How do you get a small protein to settle on a surface where greasy side chains lie among charged ones? Covering a hydrophobic group releases water, which is favorable, but covering a charge is costly unless something replaces the water it loses. Our target, a PTS EIIA type-2 domain-containing protein from a Chthoniobacterales bacterium, poses this problem with a site that mixes valines, leucine and aromatic rings with arginines and glutamates.

Here is the target: MSALLSEILDPKLVILELREETAAEAILEIVERLRDHGLVQDYYRLADAVMEREGRTSTNTGEGVAFPHARTDLVDRIILGIGRSTAGIRFGHSKDLVHLIFLVGVPQRRVTDYLVCVGALARVVKEKTRRDALMAATTAEEFVEQLREGAHLVE

And here is our starting minibinder, 73 residues long: MLERLYRFFEERARRQPPEDREAAERLAREYYEKARRLGGEAGKDVLASYVFAYFEFVDDEEAAERVAELARE

Modelled complex:
């Protein structure tokens, strides 16, 4: 199970400091990073699908983390893009700002890949100590290593 | 508590199309067994995180909120 998360975690897909300040713009910024690394071609449609899903019910956990995602065949395998914001970004109606964004695209028939990935991520980031370490990471490689270490504890 | 979370998942997931449900139920059983081995809050967190993610994925926000409530008990 943690092997799937380890396979899709890639430091190149981590934005240590998002430039954008709104949920929609941050989602697009992350999706553009995925496009730049060849993970999605029709990136505007992916961003739209993720924003549409987020608009129906926000994925803001209330603990500084959100999991914007889309079940879509615009991707042919599960993909994960990550953005961090020191200032925080508003997702939905909550006043609790999001500092860590885990954006997931998953093909419609691969629901179990999503469940394995996001379930592991959610458990890792539930711990404040881990969230603090992710916010303190100074390189994308350090950031990813924190996630991998946390995910292995679920095993 | 683990049994309550697992039964809630089984009961509520039946509202979903069978093609996705069968795989989700199989994975939920794996997480339930892992949660039992871990015990305590760690076990509860493992199962609750999975079940919450499932209902978030299928856009059943009422079920997701119920899972969060159960996990806090």
């Amino acid at each position: 199970m943690s092997a799937l998360l380890s396979e899709i975690l890639d430091p190149k897909l981590v934005i240590l400091e998002l430039r954008e300040e709104t949920a929609a713009e941050a989602i697009l910024e992350i999706v553009e990073r995925l496009r730049d690394h060849g993970l999605v071609q029709d990136y505007y449609r992916l961003a739209d699908a993720v924003m549409e899903r987020e608009g129906r019910t926000s994925t803001n956990t209330g603990e500084g983390v959100a999991f914007p995602h889309a079940r879509t065949d615009l991707v042919d395998r599960i993909i994960l893009g990550i953005g961090r914001s020191t200032a925080g970004i508003r997702f939905g109606h909550s006043k609790d700002l999001v500092h860590l964004i885990f954006l997931v695209g998953v093909p419609q028939r691969r629901v179990t890949d999503y469940l394995v990935c996001v379930g592991a991520l959610a458990r890792v980031v539930k711990e404040k100590t881990r969230r603090d370490a992710l916010m303190a990471a100074t390189t994308a490689e350090e950031f990813v290593e924190q996630l991998r270490e946390g995910a292995h504890l679920v095993e | 508590m683990l049994e309550r979370l697992y039964r809630f998942f089984e009961e509520r997931a039946r509202r979903q199309p069978p093609e996705d449900r069968e795989a989700a139920e199989r994975l939920a059983r794996e997480y339930y067994e892992k949660a039992r081995r871990l015990g305590g809050e760690a076990g509860k967190d493992v199962l609750a995180s999975y079940v919450f993610a499932y209902f978030e994925f299928v856009d059943d926000e009422e079920a997701a909120e119920r899972v969060a409530e159960l996990a806090r008990e």

All the structures and binding outcomes we will discuss come from computation, and none from measurement. A script chooses the mutations, and each design is compared with the best one so far, which we will call the parent sequence.

## Design 1: Y54F

We begin in the binder's third helix with Y54F, and computed binding stays about the same. The mutation removes a hydroxyl and keeps the aromatic ring. Neither this design nor the starting one can be placed reliably on the target, so we have no contacts to interpret. We keep Y54.

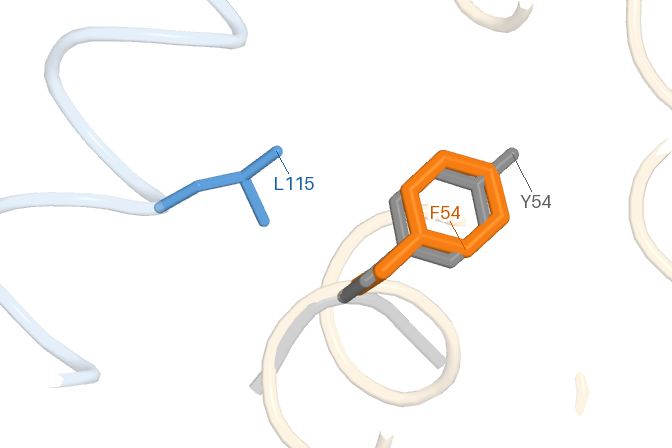
Binder mutation Y54F near target L115, with the old side chain gray, the new one orange and target residues blue, as in every close-up. Here and below, any dashes link polar atoms that lie close in one sampled model; only those that persist from model to model count as bonds in the text.

## Design 2: F57Q

F57Q, further along the same helix, is predicted to be harmful. A hydrophobic ring becomes a polar amide, which might remove useful nonpolar surface. The binder's position is uncertain both before and after, however, so contacts cannot tell us. The parent sequence stands.

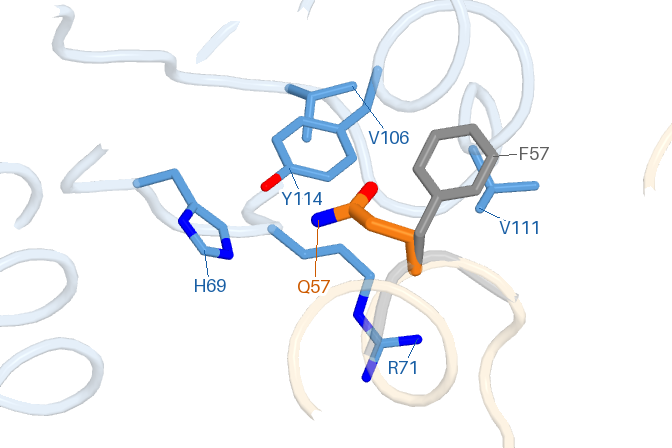
Binder mutation F57Q, with the old binder laid onto the new pose, near target H69, R71, V106, V111 and Y114.

## Design 3: Y50H

With Y50H, also in the third helix, computed binding goes up. The tyrosine version had no dependable placement, but now we have one, with H50 resting against target L115. Histidine is smaller and can donate or accept hydrogen bonds, so perhaps it fits more easily against this target helix. We carry Y50H forward.

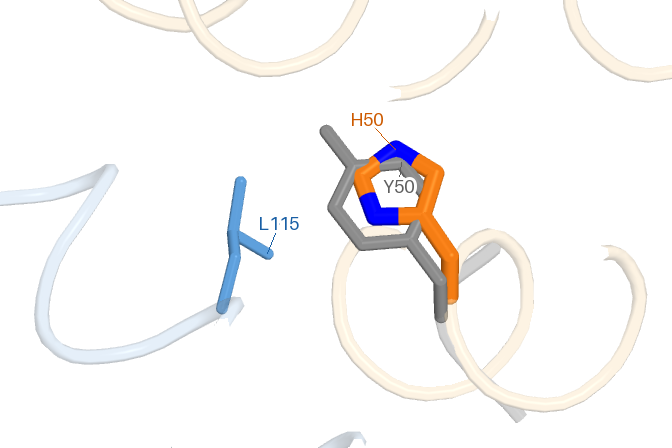
Binder mutation Y50H beside target L115.

## Design 4: Y54M

Back at position 54, Y54M is expected to give a much weaker binder. In the parent sequence, Y54 lies against target L115; with methionine, the binder loses its defined position. Methionine is hydrophobic but flexible, which suggests that this spot benefits from a broad, rigid ring. Tyrosine stays.

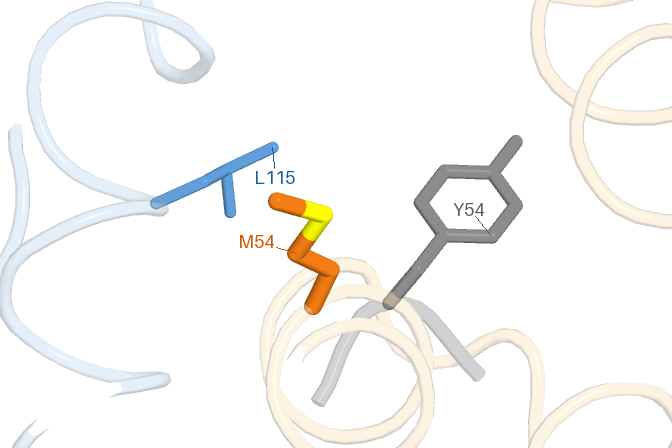
Binder mutation Y54M beside target L115.

## Design 5: E56L and F57L

Now we change neighbors at the end of the third helix, E56L and F57L, and computed binding rises sharply. Binder E56 formed a salt bridge with target R53. Leucine gives that up, retains the backbone hydrogen bond to R53, and nestles against target T59 and F67. At binder position 57, leucine preserves the ring's packing with target V111 and Y114, though not with R71.

Elsewhere, binder F52 gains contact with target F67 and A122, and binder D45 with target R123. Better nonpolar packing plausibly outweighs the lost salt bridge, but this design alone cannot divide the credit. Both mutations join the parent sequence.

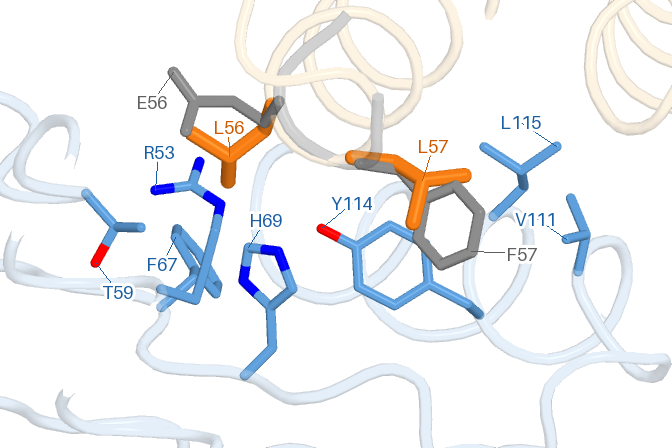
Binder mutations E56L and F57L among target R53, T59, F67, H69, V111, Y114 and L115.

## Design 6: D59N

D59N, in the loop after the third helix, is predicted to be harmless, with no real gain. D59 formed salt bridges with target R53 and R56 and a hydrogen bond to T57. Asparagine loses these but still touches R53 and hydrogen-bonds to it, while binder V46 and F52 pick up target R123 and T61, respectively. Those gains may offset the missing charge. We retain D59.

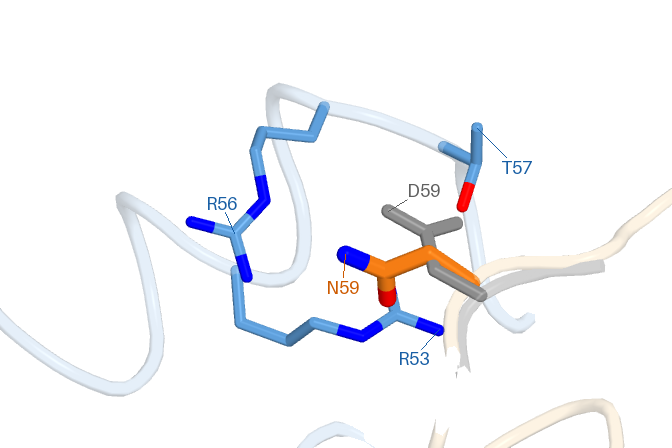
Binder mutation D59N near target R53, R56 and T57.

## Design 7: L56N and D59V

Combine L56N with D59V, and computed binding falls steeply. No reliable arrangement of the complex remains. The leucine that covered target T59 and F67 has become polar, while the aspartate that paired with target R53 and R56 has become nonpolar. Either mismatch could be responsible, and we keep neither mutation.

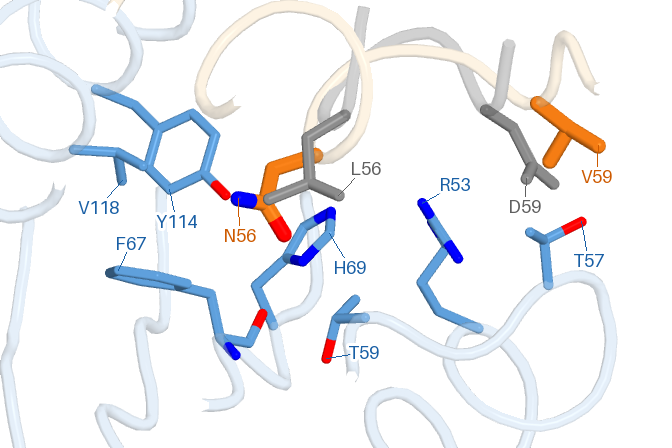
Binder mutations L56N and D59V with target R53, T57, T59, F67 and nearby residues.

## Design 8: Y54V and D59L

The pair Y54V and D59L is predicted to be very harmful. Valine probably cannot replace the ring against target L115, and its branched shape suits helices poorly. Leucine offers target R53 and R56 no polar partner. With the binder's placement now uncertain, we cannot separate these explanations, and the pair is dropped.

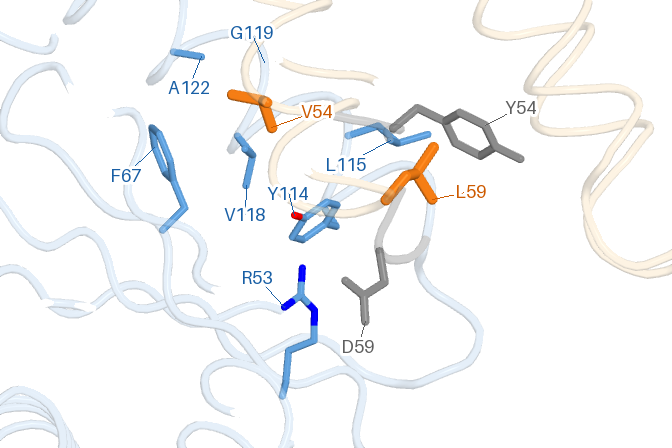
Binder mutations Y54V and D59L, laid onto the parent sequence's pose, with target residues including R53, F67 and L115.

## Design 9: F52G

F52G, within the third helix, makes for a weaker expected binder. The ring sat against target F67 and A122, whereas glycine makes no lasting contact. Binder L27 gains target V116, and binder S49 hydrogen-bonds to the backbone of target R123, but apparently this does not repay the lost packing. Glycine may also loosen the helix. We keep F52.

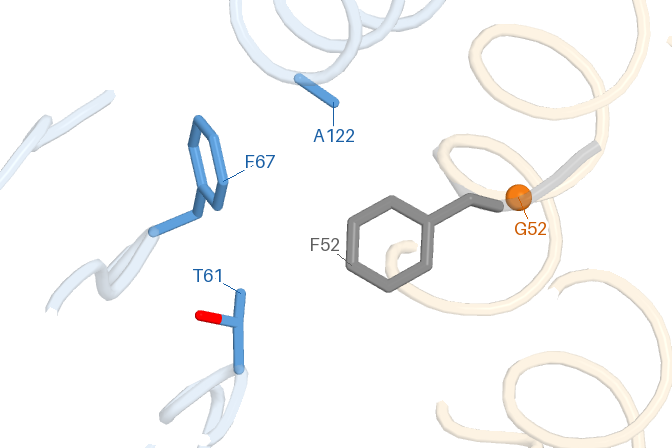
Binder mutation F52G near target T61, F67 and A122.

## Design 10: Y54N and L57T

When Y54N comes together with L57T, computed binding drops a long way. Y54 had covered target L115, and L57 had covered target V111 and Y114; now the binder has no clear seat. Smaller, more polar side chains presumably suit this hydrophobic patch badly, although we cannot apportion the loss. The parent sequence is unchanged.

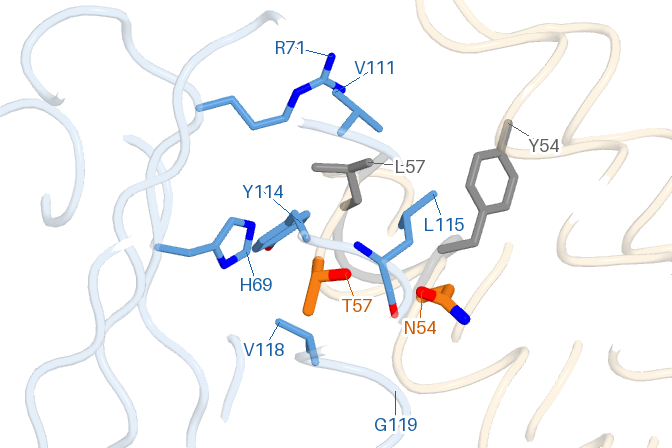
Binder mutations Y54N and L57T with target residues including V111, Y114 and L115.

## Design 11: L56N

What about L56N alone? This design is expected to be a far weaker binder. Asparagine keeps the backbone hydrogen bond to target R53 and adds a hydrogen bond to target Y114, yet loses leucine's packing with target T59 and F67. Since the side chains are similar in size, we can infer that nonpolar character matters here. Leucine stays.

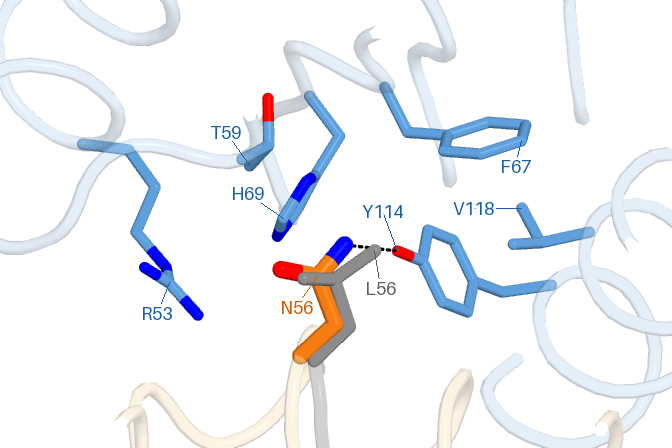
Binder mutation L56N among target R53, T59, F67, H69, Y114 and V118.

## Design 12: L57R and E61Y

Next come L57R and, in the fourth helix, E61Y, which together are predicted to be strongly harmful. L57 lay against target V111 and Y114, while E61 only grazed target T57. The new design cannot be positioned with confidence. A positive charge in a hydrophobic spot near target R71 is a reasonable suspect, but its effect is not isolated. We discard both.

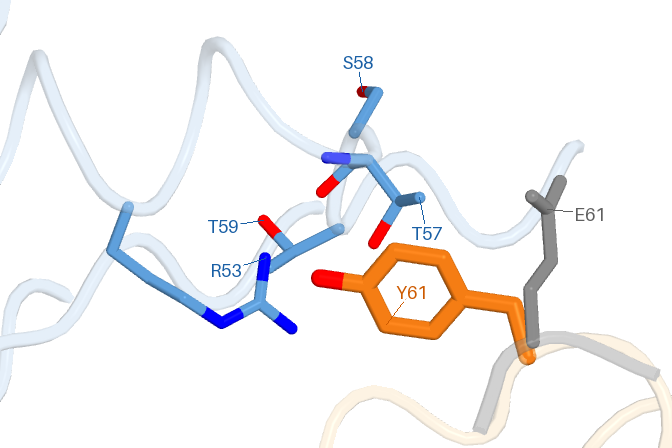
Binder mutation E61Y, laid onto the parent sequence's pose, near target R53, T57, S58 and T59.

## Design 13: R26E and L56E

With R26E in the second helix and the reversion L56E, computed binding goes far down. Position 26 has no persistent target contact either way. E56 recovers its salt bridge to target R53 but loses the backbone hydrogen bond and the packing with target T59 and F67. Binder D45 and S49 also let go of target R123, and binder F52 of target F67. This fits a preference for leucine at 56, though R26E may contribute. Neither is kept.

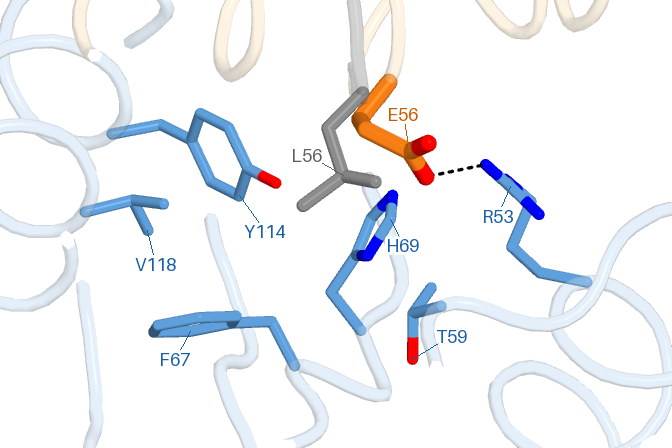
Binder mutation L56E among target R53, T59, F67, H69, Y114 and V118.

## Design 14: L27T

L27T, in the second helix, is predicted to do considerable harm. Leucine reached target T112 and L115, and threonine reaches only T112. Binder D45 also loses target R123, and binder F52 loses target F67. Perhaps the longer hydrophobic side chain helps seat the whole interface. We hold on to L27.

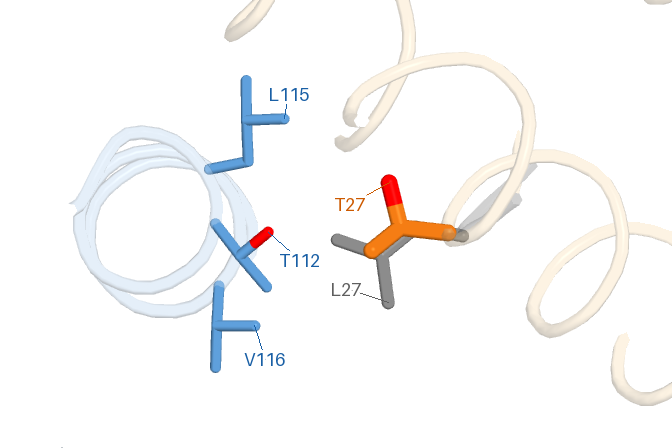
Binder mutation L27T near target T112, L115 and V116.

## Design 15: E61D and R72M

In the fourth helix, E61D with R72M sends computed binding down. D61 sits more closely against target T57 than E61 did, but binder D59 loses its hydrogen bond to that threonine. M72 gives up arginine's faint contact with target E63, while binder V46 gains target R123. The polar losses may matter, although these mixed changes give no clear explanation. The parent sequence remains.

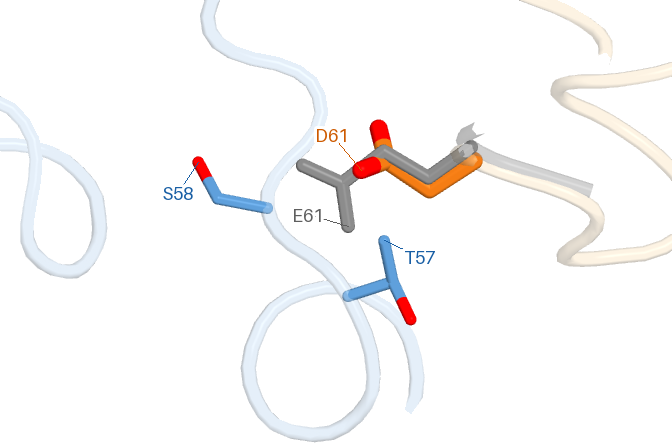
Binder mutation E61D beside target T57 and S58.

## Design 16: Y6V and A68R

Y6V in the first helix and A68R in the fourth give what is expected to be a stronger binder. Position 6 has no stable target contact before or after, and A68 had none either. R68, however, lies along target T61, hydrogen-bonds to its backbone and forms a salt bridge with target E63.

Meanwhile, binder H50 shifts its packing from target L115 to V116 and G119, and binder V46 takes over from D45 in packing against target R123. Arginine's reach and charge offer the likeliest explanation, but Y6V could act through the binder's fold. We carry both forward.

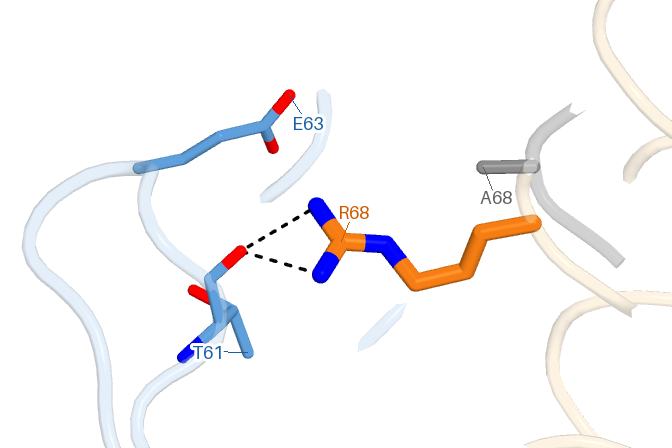
Binder mutation A68R beside target T61 and E63.

## Design 17: L27A

Returning to the second helix with L27A, we see computed binding decline sharply. Leucine pressed against target L115, while alanine merely brushes T112 and L115. Binder A23 gains target V111, but binder H50 loses target V116, binder L57 its backbone hydrogen bond to target R71, and binder R68 its packing with target T61. As with threonine, a shorter side chain seems to unsettle distant contacts. Leucine remains.

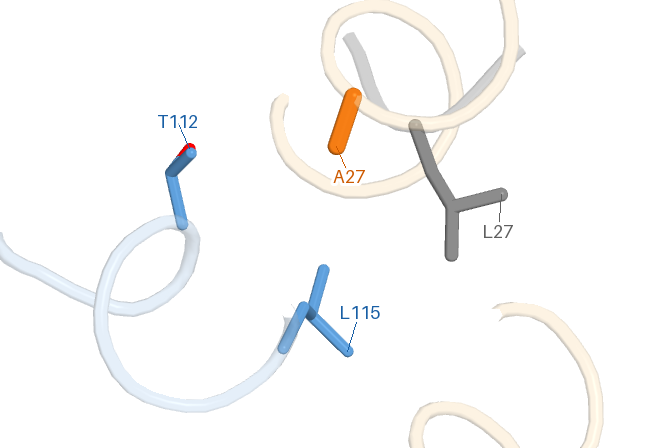
Binder mutation L27A near target T112 and L115.

## Design 18: R26P

Next door, R26P is predicted to be severely harmful. Arginine only skimmed target T112, proline makes no sustained contact, and binder R72 actually gains a salt bridge with target E63. The contacts therefore do not explain the loss. Proline lacks the backbone hydrogen that a helix needs, so it may distort the helix carrying L27. We keep R26.

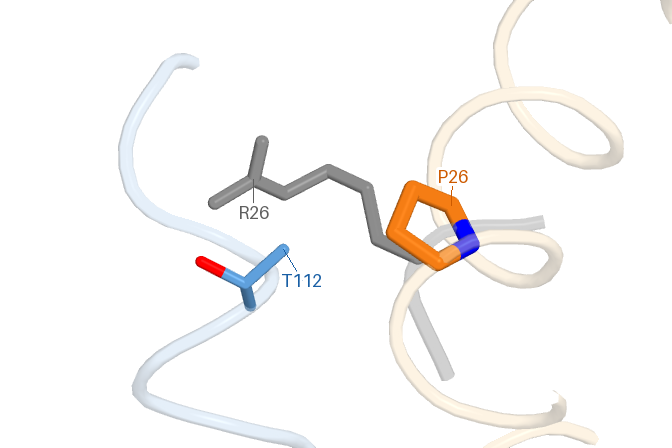
Binder mutation R26P beside target T112.

## What this target wants

Our best overall is design 16, which carries Y6V, Y50H, E56L, F57L and A68R. Its interface is modelled with confidence, and it is expected to be a much stronger binder than the start.

Here is its sequence: MLERLVRFFEERARRQPPEDREAAERLAREYYEKARRLGGEAGKDVLASHVFAYFLLVDDEEAAERVRELARE

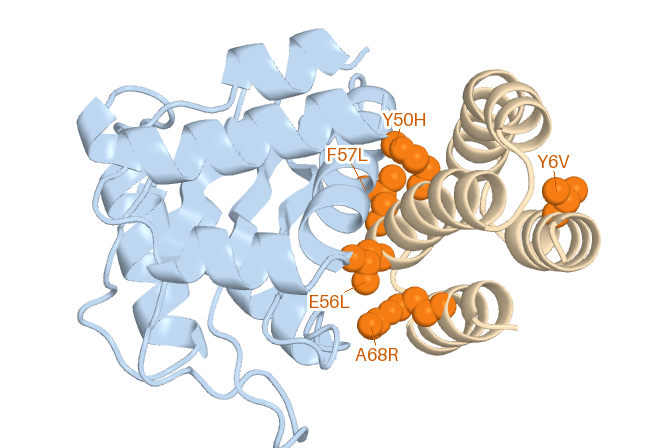
The whole final complex, with the target pale blue, the binder pale orange and side chains that differ from the start as orange spheres.

The predictions favor a hydrophobic center built on the binder's third helix. That means leucine at 56 against target F67, phenylalanine at 52 against target T61, F67 and A122, and a nonpolar residue such as leucine at 57 against target V111 and Y114. Around target L115, they favor an aromatic ring at binder position 54 and leucine's full reach at 27. At binder position 50 they prefer histidine to tyrosine; in the final model it hydrogen-bonds to target R123 and the backbone of target L115.

Around that center, the favored design supplies polar partners. Binder D59 meets target R53 and R56, and asparagine does about as well there. Binder R68 meets target E63, though its predicted benefit was seen only alongside Y6V. Binder D20 and D45 pair with target R71 and K126, respectively, but were never varied.

Finally, the predictions argue against shrinking the binder's side chains at 27 and 52, giving up the ring at 54, putting polar groups at 56 or 57, or placing proline at 26. Nonpolar residues at 59 are suspect too, although they appeared only with other mutations. In these models, a new hydrogen bond or salt bridge does not make up for lost hydrophobic packing at the center.